Our starting design is an antibody Fv set against a polymerase nucleotidyl transferase domain-containing protein from unclassified Theionarchaea, possibly just one domain of it.

The target: MKKVIQLRKKERKNLLEKAEKYLEKLKKRIGPLSGVVFGSVSRGDFNDASDIDIVVITEELPAHPVRRLEVLLTPWVPGIDPKGYTLSEFEQLKQKGNPFVQLVLEEGIVLIDEIGIFKNE

The starting design: VH: EVQLVESGGGVVQPGRSLRLSCAASGFTFSKYQMHWVRQAPGRGLEWVAVISRYRGRTHYVDSVKGRFTISRDNSKNTLYLQMNSLRAEDTAVYFCASRKTRRQQLNDYWGQGTLVTVSS VL: DIQMTQSPSSLSASVGDRVTITCRASQSVGLSLNWYQQKPGKAPNLLIFAADDLASGVPSRFSGSGSGTEFTLTISSLQPEDFAAYYCLQTRRVPLTFGQGTRLEIK

Every structure and binding outcome here is computed, and none is measured. Numbering runs sequentially along each chain.

The light chain lies along a charged target helix, from Glu20 to Lys28, and reaches the target's strand at Leu111 and Asp113. Heavy CDR-H3 meets the end of that helix, while CDR-H1 and CDR-H2 face target loops carrying Pro32, Glu59 and Glu60. Each variant is compared with the parent sequence, the best design up to that point.

## Light F49D

With light F49D, the modelled interaction gets much weaker. Framework Phe49 rests against the target's Lys27 and Lys28, whereas the aspartate variant cannot be placed reliably. An acid seems a natural partner for lysines, but their long hydrocarbon stems probably favor a broad nonpolar surface.

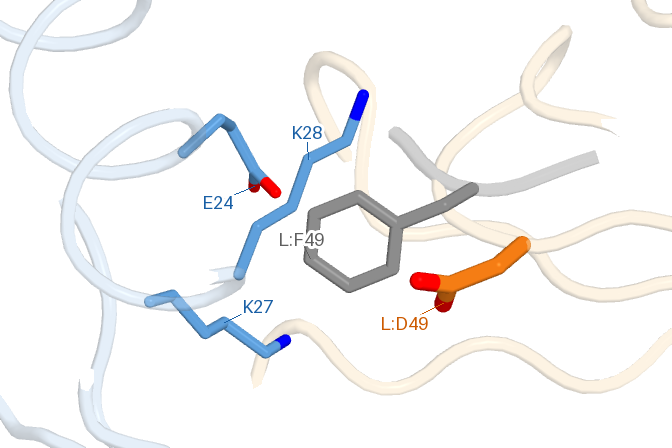
Light F49D near target Glu24, Lys27 and Lys28, with the old side chain gray, the new one orange and target residues blue. These views use one predicted model apiece and draw its polar contacts as dashes; the description keeps to bonds found in a majority of the models.

## Heavy Q33Y

Heavy Q33Y scores far below the parent sequence. Gln33, in CDR-H1, touches the target's Pro32, and with tyrosine the binding arrangement becomes uncertain. A rigid ring may fit poorly among these loops.

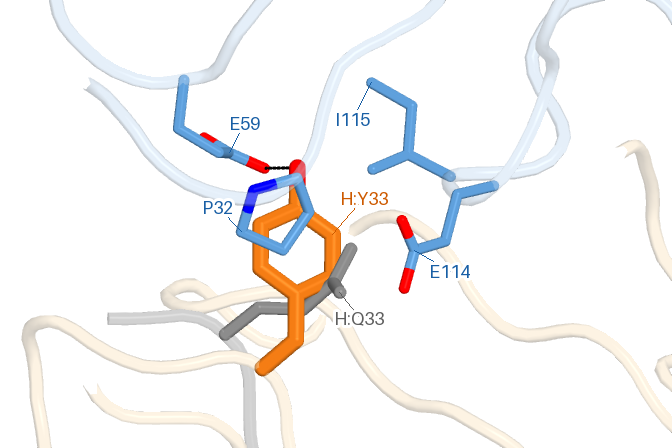
Heavy Q33Y beside target Pro32, Glu59, Glu114 and Ile115.

## Heavy Q33R

Heavy Q33R is computed to be favorable and is carried forward. Arginine keeps glutamine's contact with target Pro32, adds packing against Glu59 and Ile115, forms a salt bridge with Glu59 and hydrogen-bonds to the Glu114 backbone. A long, flexible, positive side chain appears to suit this acidic patch.

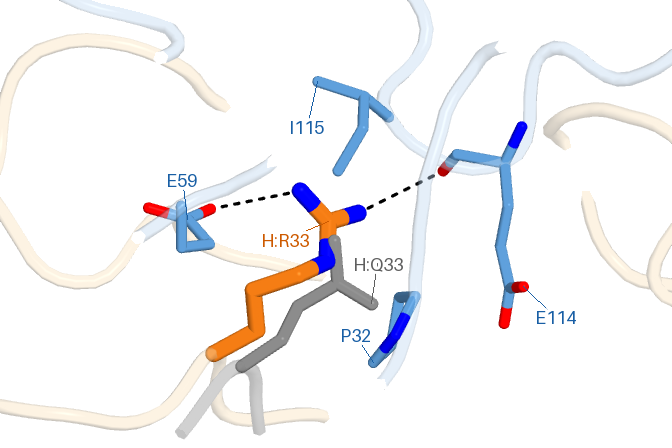
Heavy Q33R beside target Pro32, Glu59, Glu114 and Ile115.

## Light P95T

The modelled interaction gets stronger with light P95T, which joins the parent sequence. Pro95, in CDR-L3, only grazes target Lys119, and threonine makes no consistent contact here. Neighboring light Val94, however, now lies against target Glu114 and Ile115, while light Arg93 loses its packing on Asp113 and heavy His59 its hydrogen bond to the Gly116 backbone. Removing proline may let the loop settle differently.

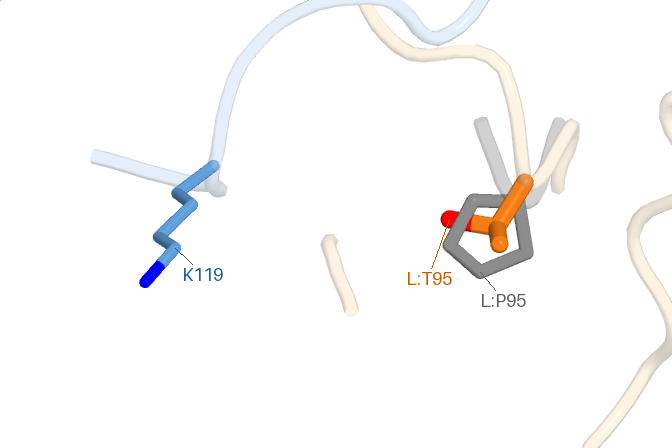
Light P95T near target Lys119.

## Heavy Q104N

Heavy Q104N scores level with the parent sequence and is not kept. In CDR-H3, glutamine brushes target Lys28, while the shorter asparagine leans on Arg29. Elsewhere, light Thr95 meets target Lys119, heavy Lys65 nears that same positive charge, and heavy Arg53 loses a hydrogen bond. These shifts may cancel.

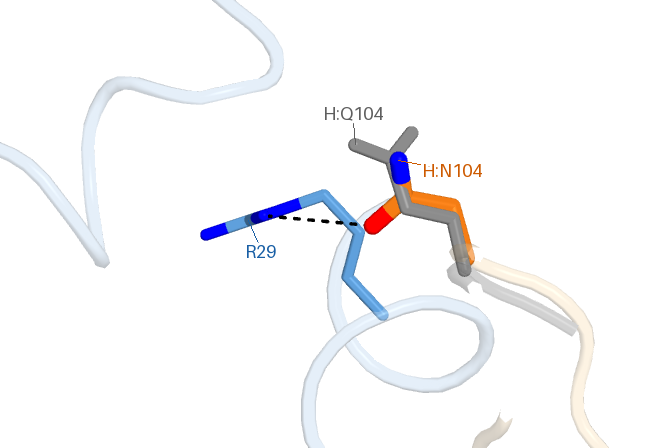
Heavy Q104N near target Arg29.

## Light S32A

Light S32A is computed to be strongly unfavorable. Ser32, in CDR-L1, hydrogen-bonds to Glu24 on the target helix, and the alanine variant has no dependable placement. Since only a hydroxyl is removed, that bond looks important.

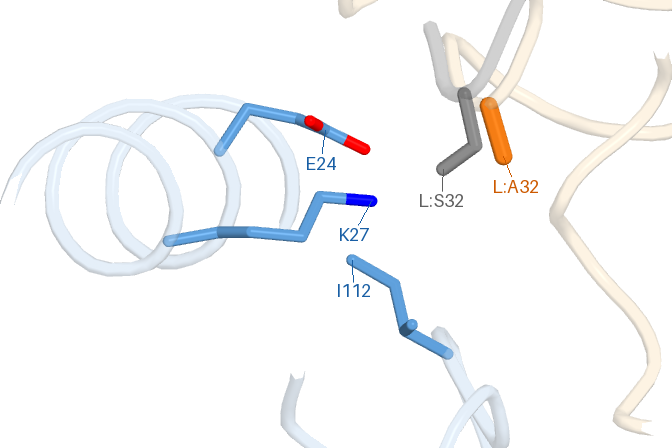
Light S32A near target Glu24, Lys27 and Ile112, with the variant laid onto the earlier pose.

## Light G30R

Light G30R leaves the modelled interaction about the same, so glycine stays. Gly30, in CDR-L1, scarcely reaches target Glu20, whereas arginine contacts Glu20 and Leu111 and forms a salt bridge with Glu20. But light Arg92 loses its own bridge to that glutamate, and heavy Arg33 rearranges its contacts. The new charge pair seems to replace an existing one.

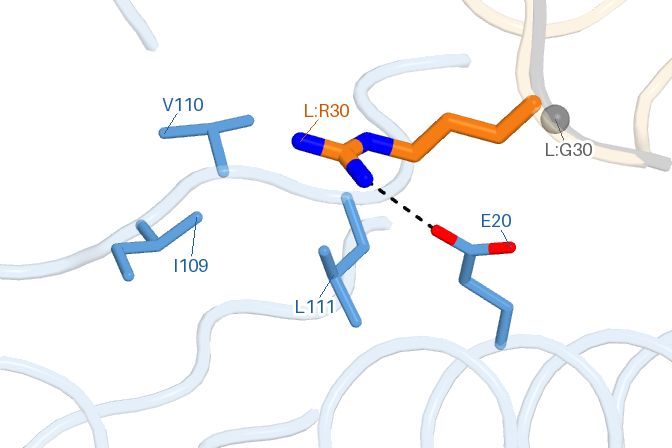
Light G30R near target Glu20, Ile109, Val110 and Leu111.

## Light R92T

Light R92T falls far below the parent sequence in predicted binding. Arg92, in CDR-L3, forms a salt bridge with target Glu20, lies against Leu111 and hydrogen-bonds to its backbone, and pairs backbone to backbone with Asp113. With threonine, no convincing complex emerges. It probably lacks the reach and charge to link helix and strand.

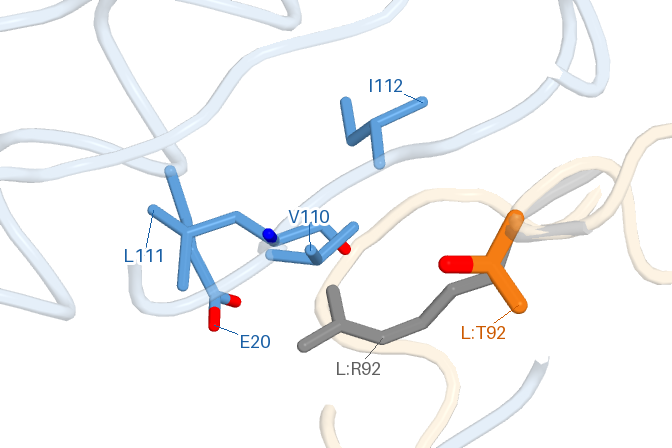
Light R92T near target Glu20, Val110, Leu111 and Ile112, with the variant laid onto the earlier pose.

## Light F49V

The modelled interaction weakens with light F49V. Valine keeps the contact with target Lys28 but loses Lys27, and distant heavy Arg53 loses its hydrogen bond to the Glu59 backbone. Taken with the aspartate result, this suggests position 49 needs both nonpolar character and enough surface to cover two lysines.

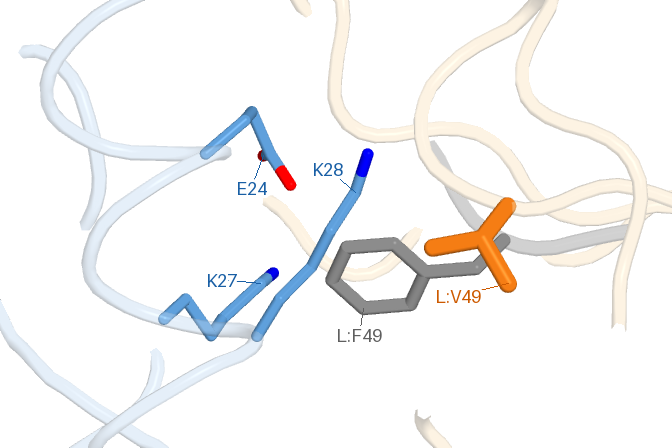
Light F49V near target Glu24, Lys27 and Lys28.

## Light R92Y

Light R92Y scores far below the parent sequence. Arginine's network with target Glu20, Leu111 and Asp113 gives way to an uncertain placement. Tyrosine is large but, like threonine, uncharged, so bulk alone apparently cannot replace arginine.

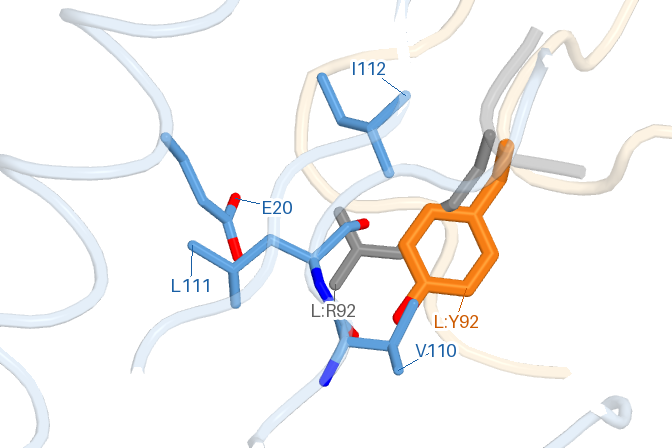
Light R92Y near target Glu20, Val110, Leu111 and Ile112, with the variant laid onto the earlier pose.

## Light G30A

Light G30A is computed to be very unfavorable. Alanine sits against target Glu20, which glycine hardly touches, and the contacts do not explain the drop. Perhaps the loop prefers glycine's backbone freedom, a loss that arginine offsets with its added interactions and alanine cannot.

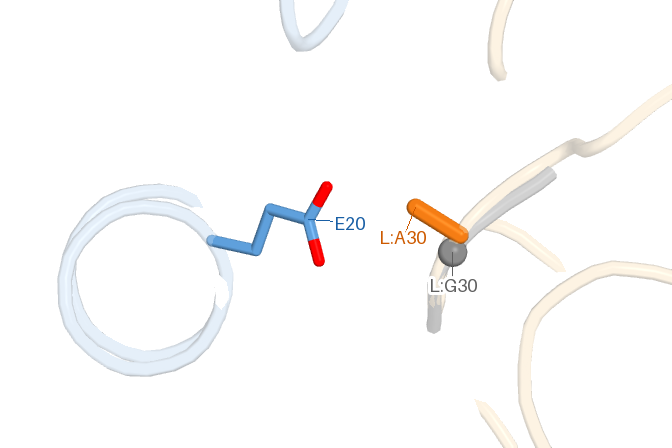
Light G30A beside target Glu20.

## Heavy R53L

Heavy R53L scores above the parent sequence and is carried forward. Arg53, in CDR-H2, touches target Glu59, hydrogen-bonds to its backbone and forms a salt bridge with Glu60. Leucine gives up both polar interactions and nestles against the two glutamates. Covering their hydrocarbon stems may be worth more than a charge pair competing with water.

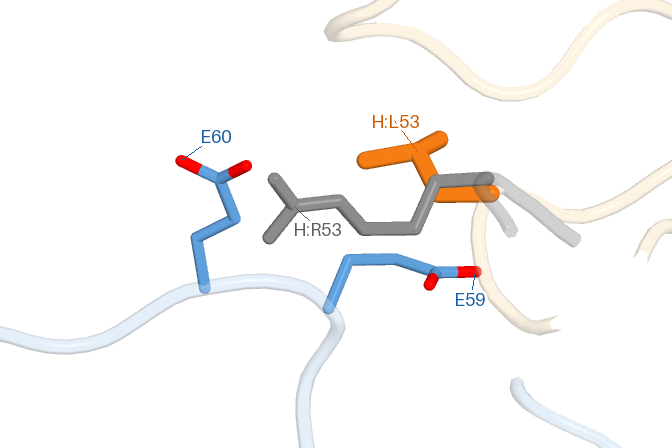
Heavy R53L beside target Glu59 and Glu60.

## Heavy L53F

With heavy L53F, the modelled interaction gets weaker. Phenylalanine still meets target Glu59 but loses leucine's contact with Glu60. Shape seems to matter here, with a branched side chain fitting better than a flat ring.

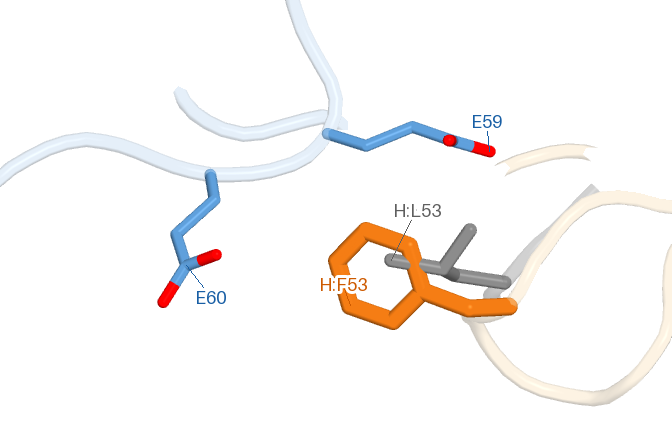
Heavy L53F beside target Glu59 and Glu60.

## Light R93Q

Light R93Q is computed to be roughly neutral and is not adopted. In CDR-L3, both arginine and glutamine only skim target Asp113 and Glu114. Despite these nearby acids, the positive charge appears to contribute little.

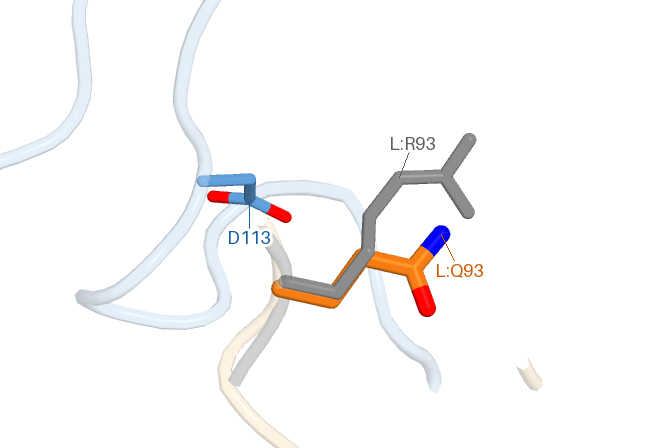
Light R93Q near target Asp113.

## Heavy L106D

Heavy L106D scores below the parent sequence. Leu106, in CDR-H3, rests on target Lys28 and shares a backbone hydrogen bond with it, while aspartate holds no lasting contact. Heavy Thr101 and Gln104 also lose their packing on target Arg29, and heavy Arg103 comes near that like charge. Leucine probably anchors the loop at the helix end.

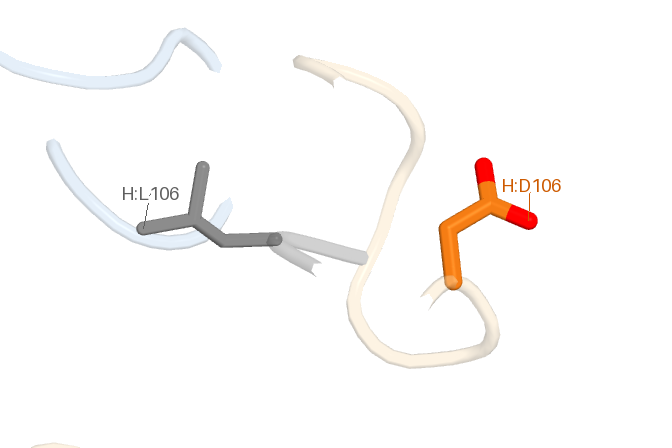
Heavy L106D, with the old binder laid onto the new pose and no target residue close enough to draw.

## Light L31E

The modelled interaction becomes far weaker with light L31E. Leu31, in CDR-L1, lies against target Glu20 and Lys21, and the glutamate variant finds no reliable position. The edit removes nonpolar surface and probably brings negative charge too close to target Glu20 and Glu24.

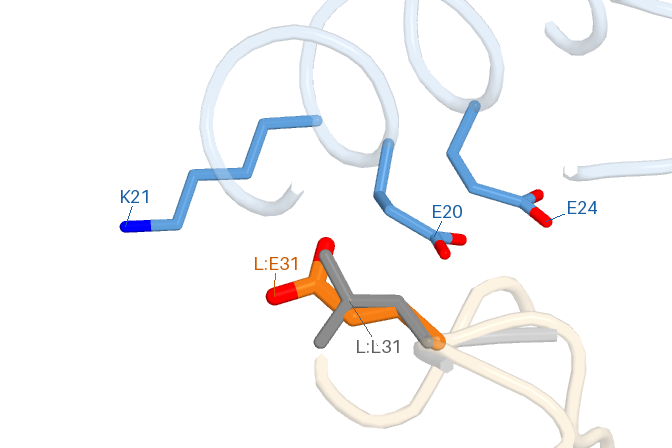
Light L31E near target Glu20, Lys21 and Glu24, with the variant laid onto the earlier pose.

## What the target wants

The best design carries heavy Q33R, heavy R53L and light P95T. It scores far above the start in predicted binding, and its interface is modelled with confidence.

Its sequence: VH: EVQLVESGGGVVQPGRSLRLSCAASGFTFSKYRMHWVRQAPGRGLEWVAVISLYRGRTHYVDSVKGRFTISRDNSKNTLYLQMNSLRAEDTAVYFCASRKTRRQQLNDYWGQGTLVTVSS VL: DIQMTQSPSSLSASVGDRVTITCRASQSVGLSLNWYQQKPGKAPNLLIFAADDLASGVPSRFSGSGSGTEFTLTISSLQPEDFAAYYCLQTRRVTLTFGQGTRLEIK

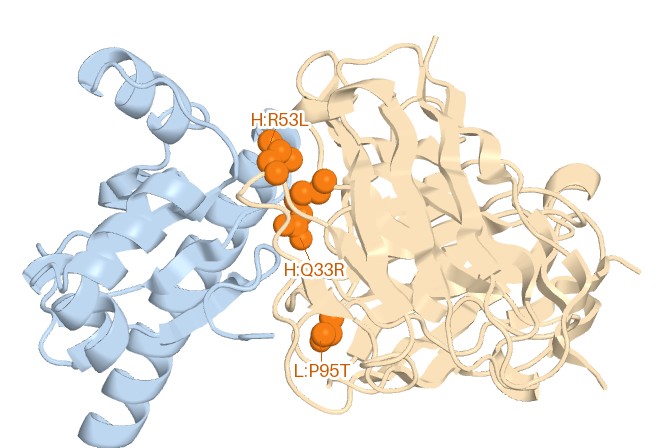
The final complex, with the target pale blue, the binder pale orange and the side chains that differ from the start as orange spheres.

Although this target surface is highly charged, the predictions often favor nonpolar side chains against it: light Phe49 across target Lys27 and Lys28, heavy Leu106 on Lys28, light Leu31 on Glu20 and Lys21, and heavy Leu53 on Glu59 and Glu60.

They favor arginine where it combines a salt bridge, packing and a hydrogen bond to the target backbone, as at heavy 33 and light 92. They also favor the light Ser32 hydroxyl for target Glu24, and threonine over proline at light 95. Light 93 and heavy 104 tolerate the polar swaps tried.

The predictions argue against acids at light 31, light 49 and heavy 106, even with target lysines nearby. They likewise disfavor the rings tried at heavy 33, heavy 53 and light 92, smaller side chains at light 49 and 92, and alanine in place of light Gly30.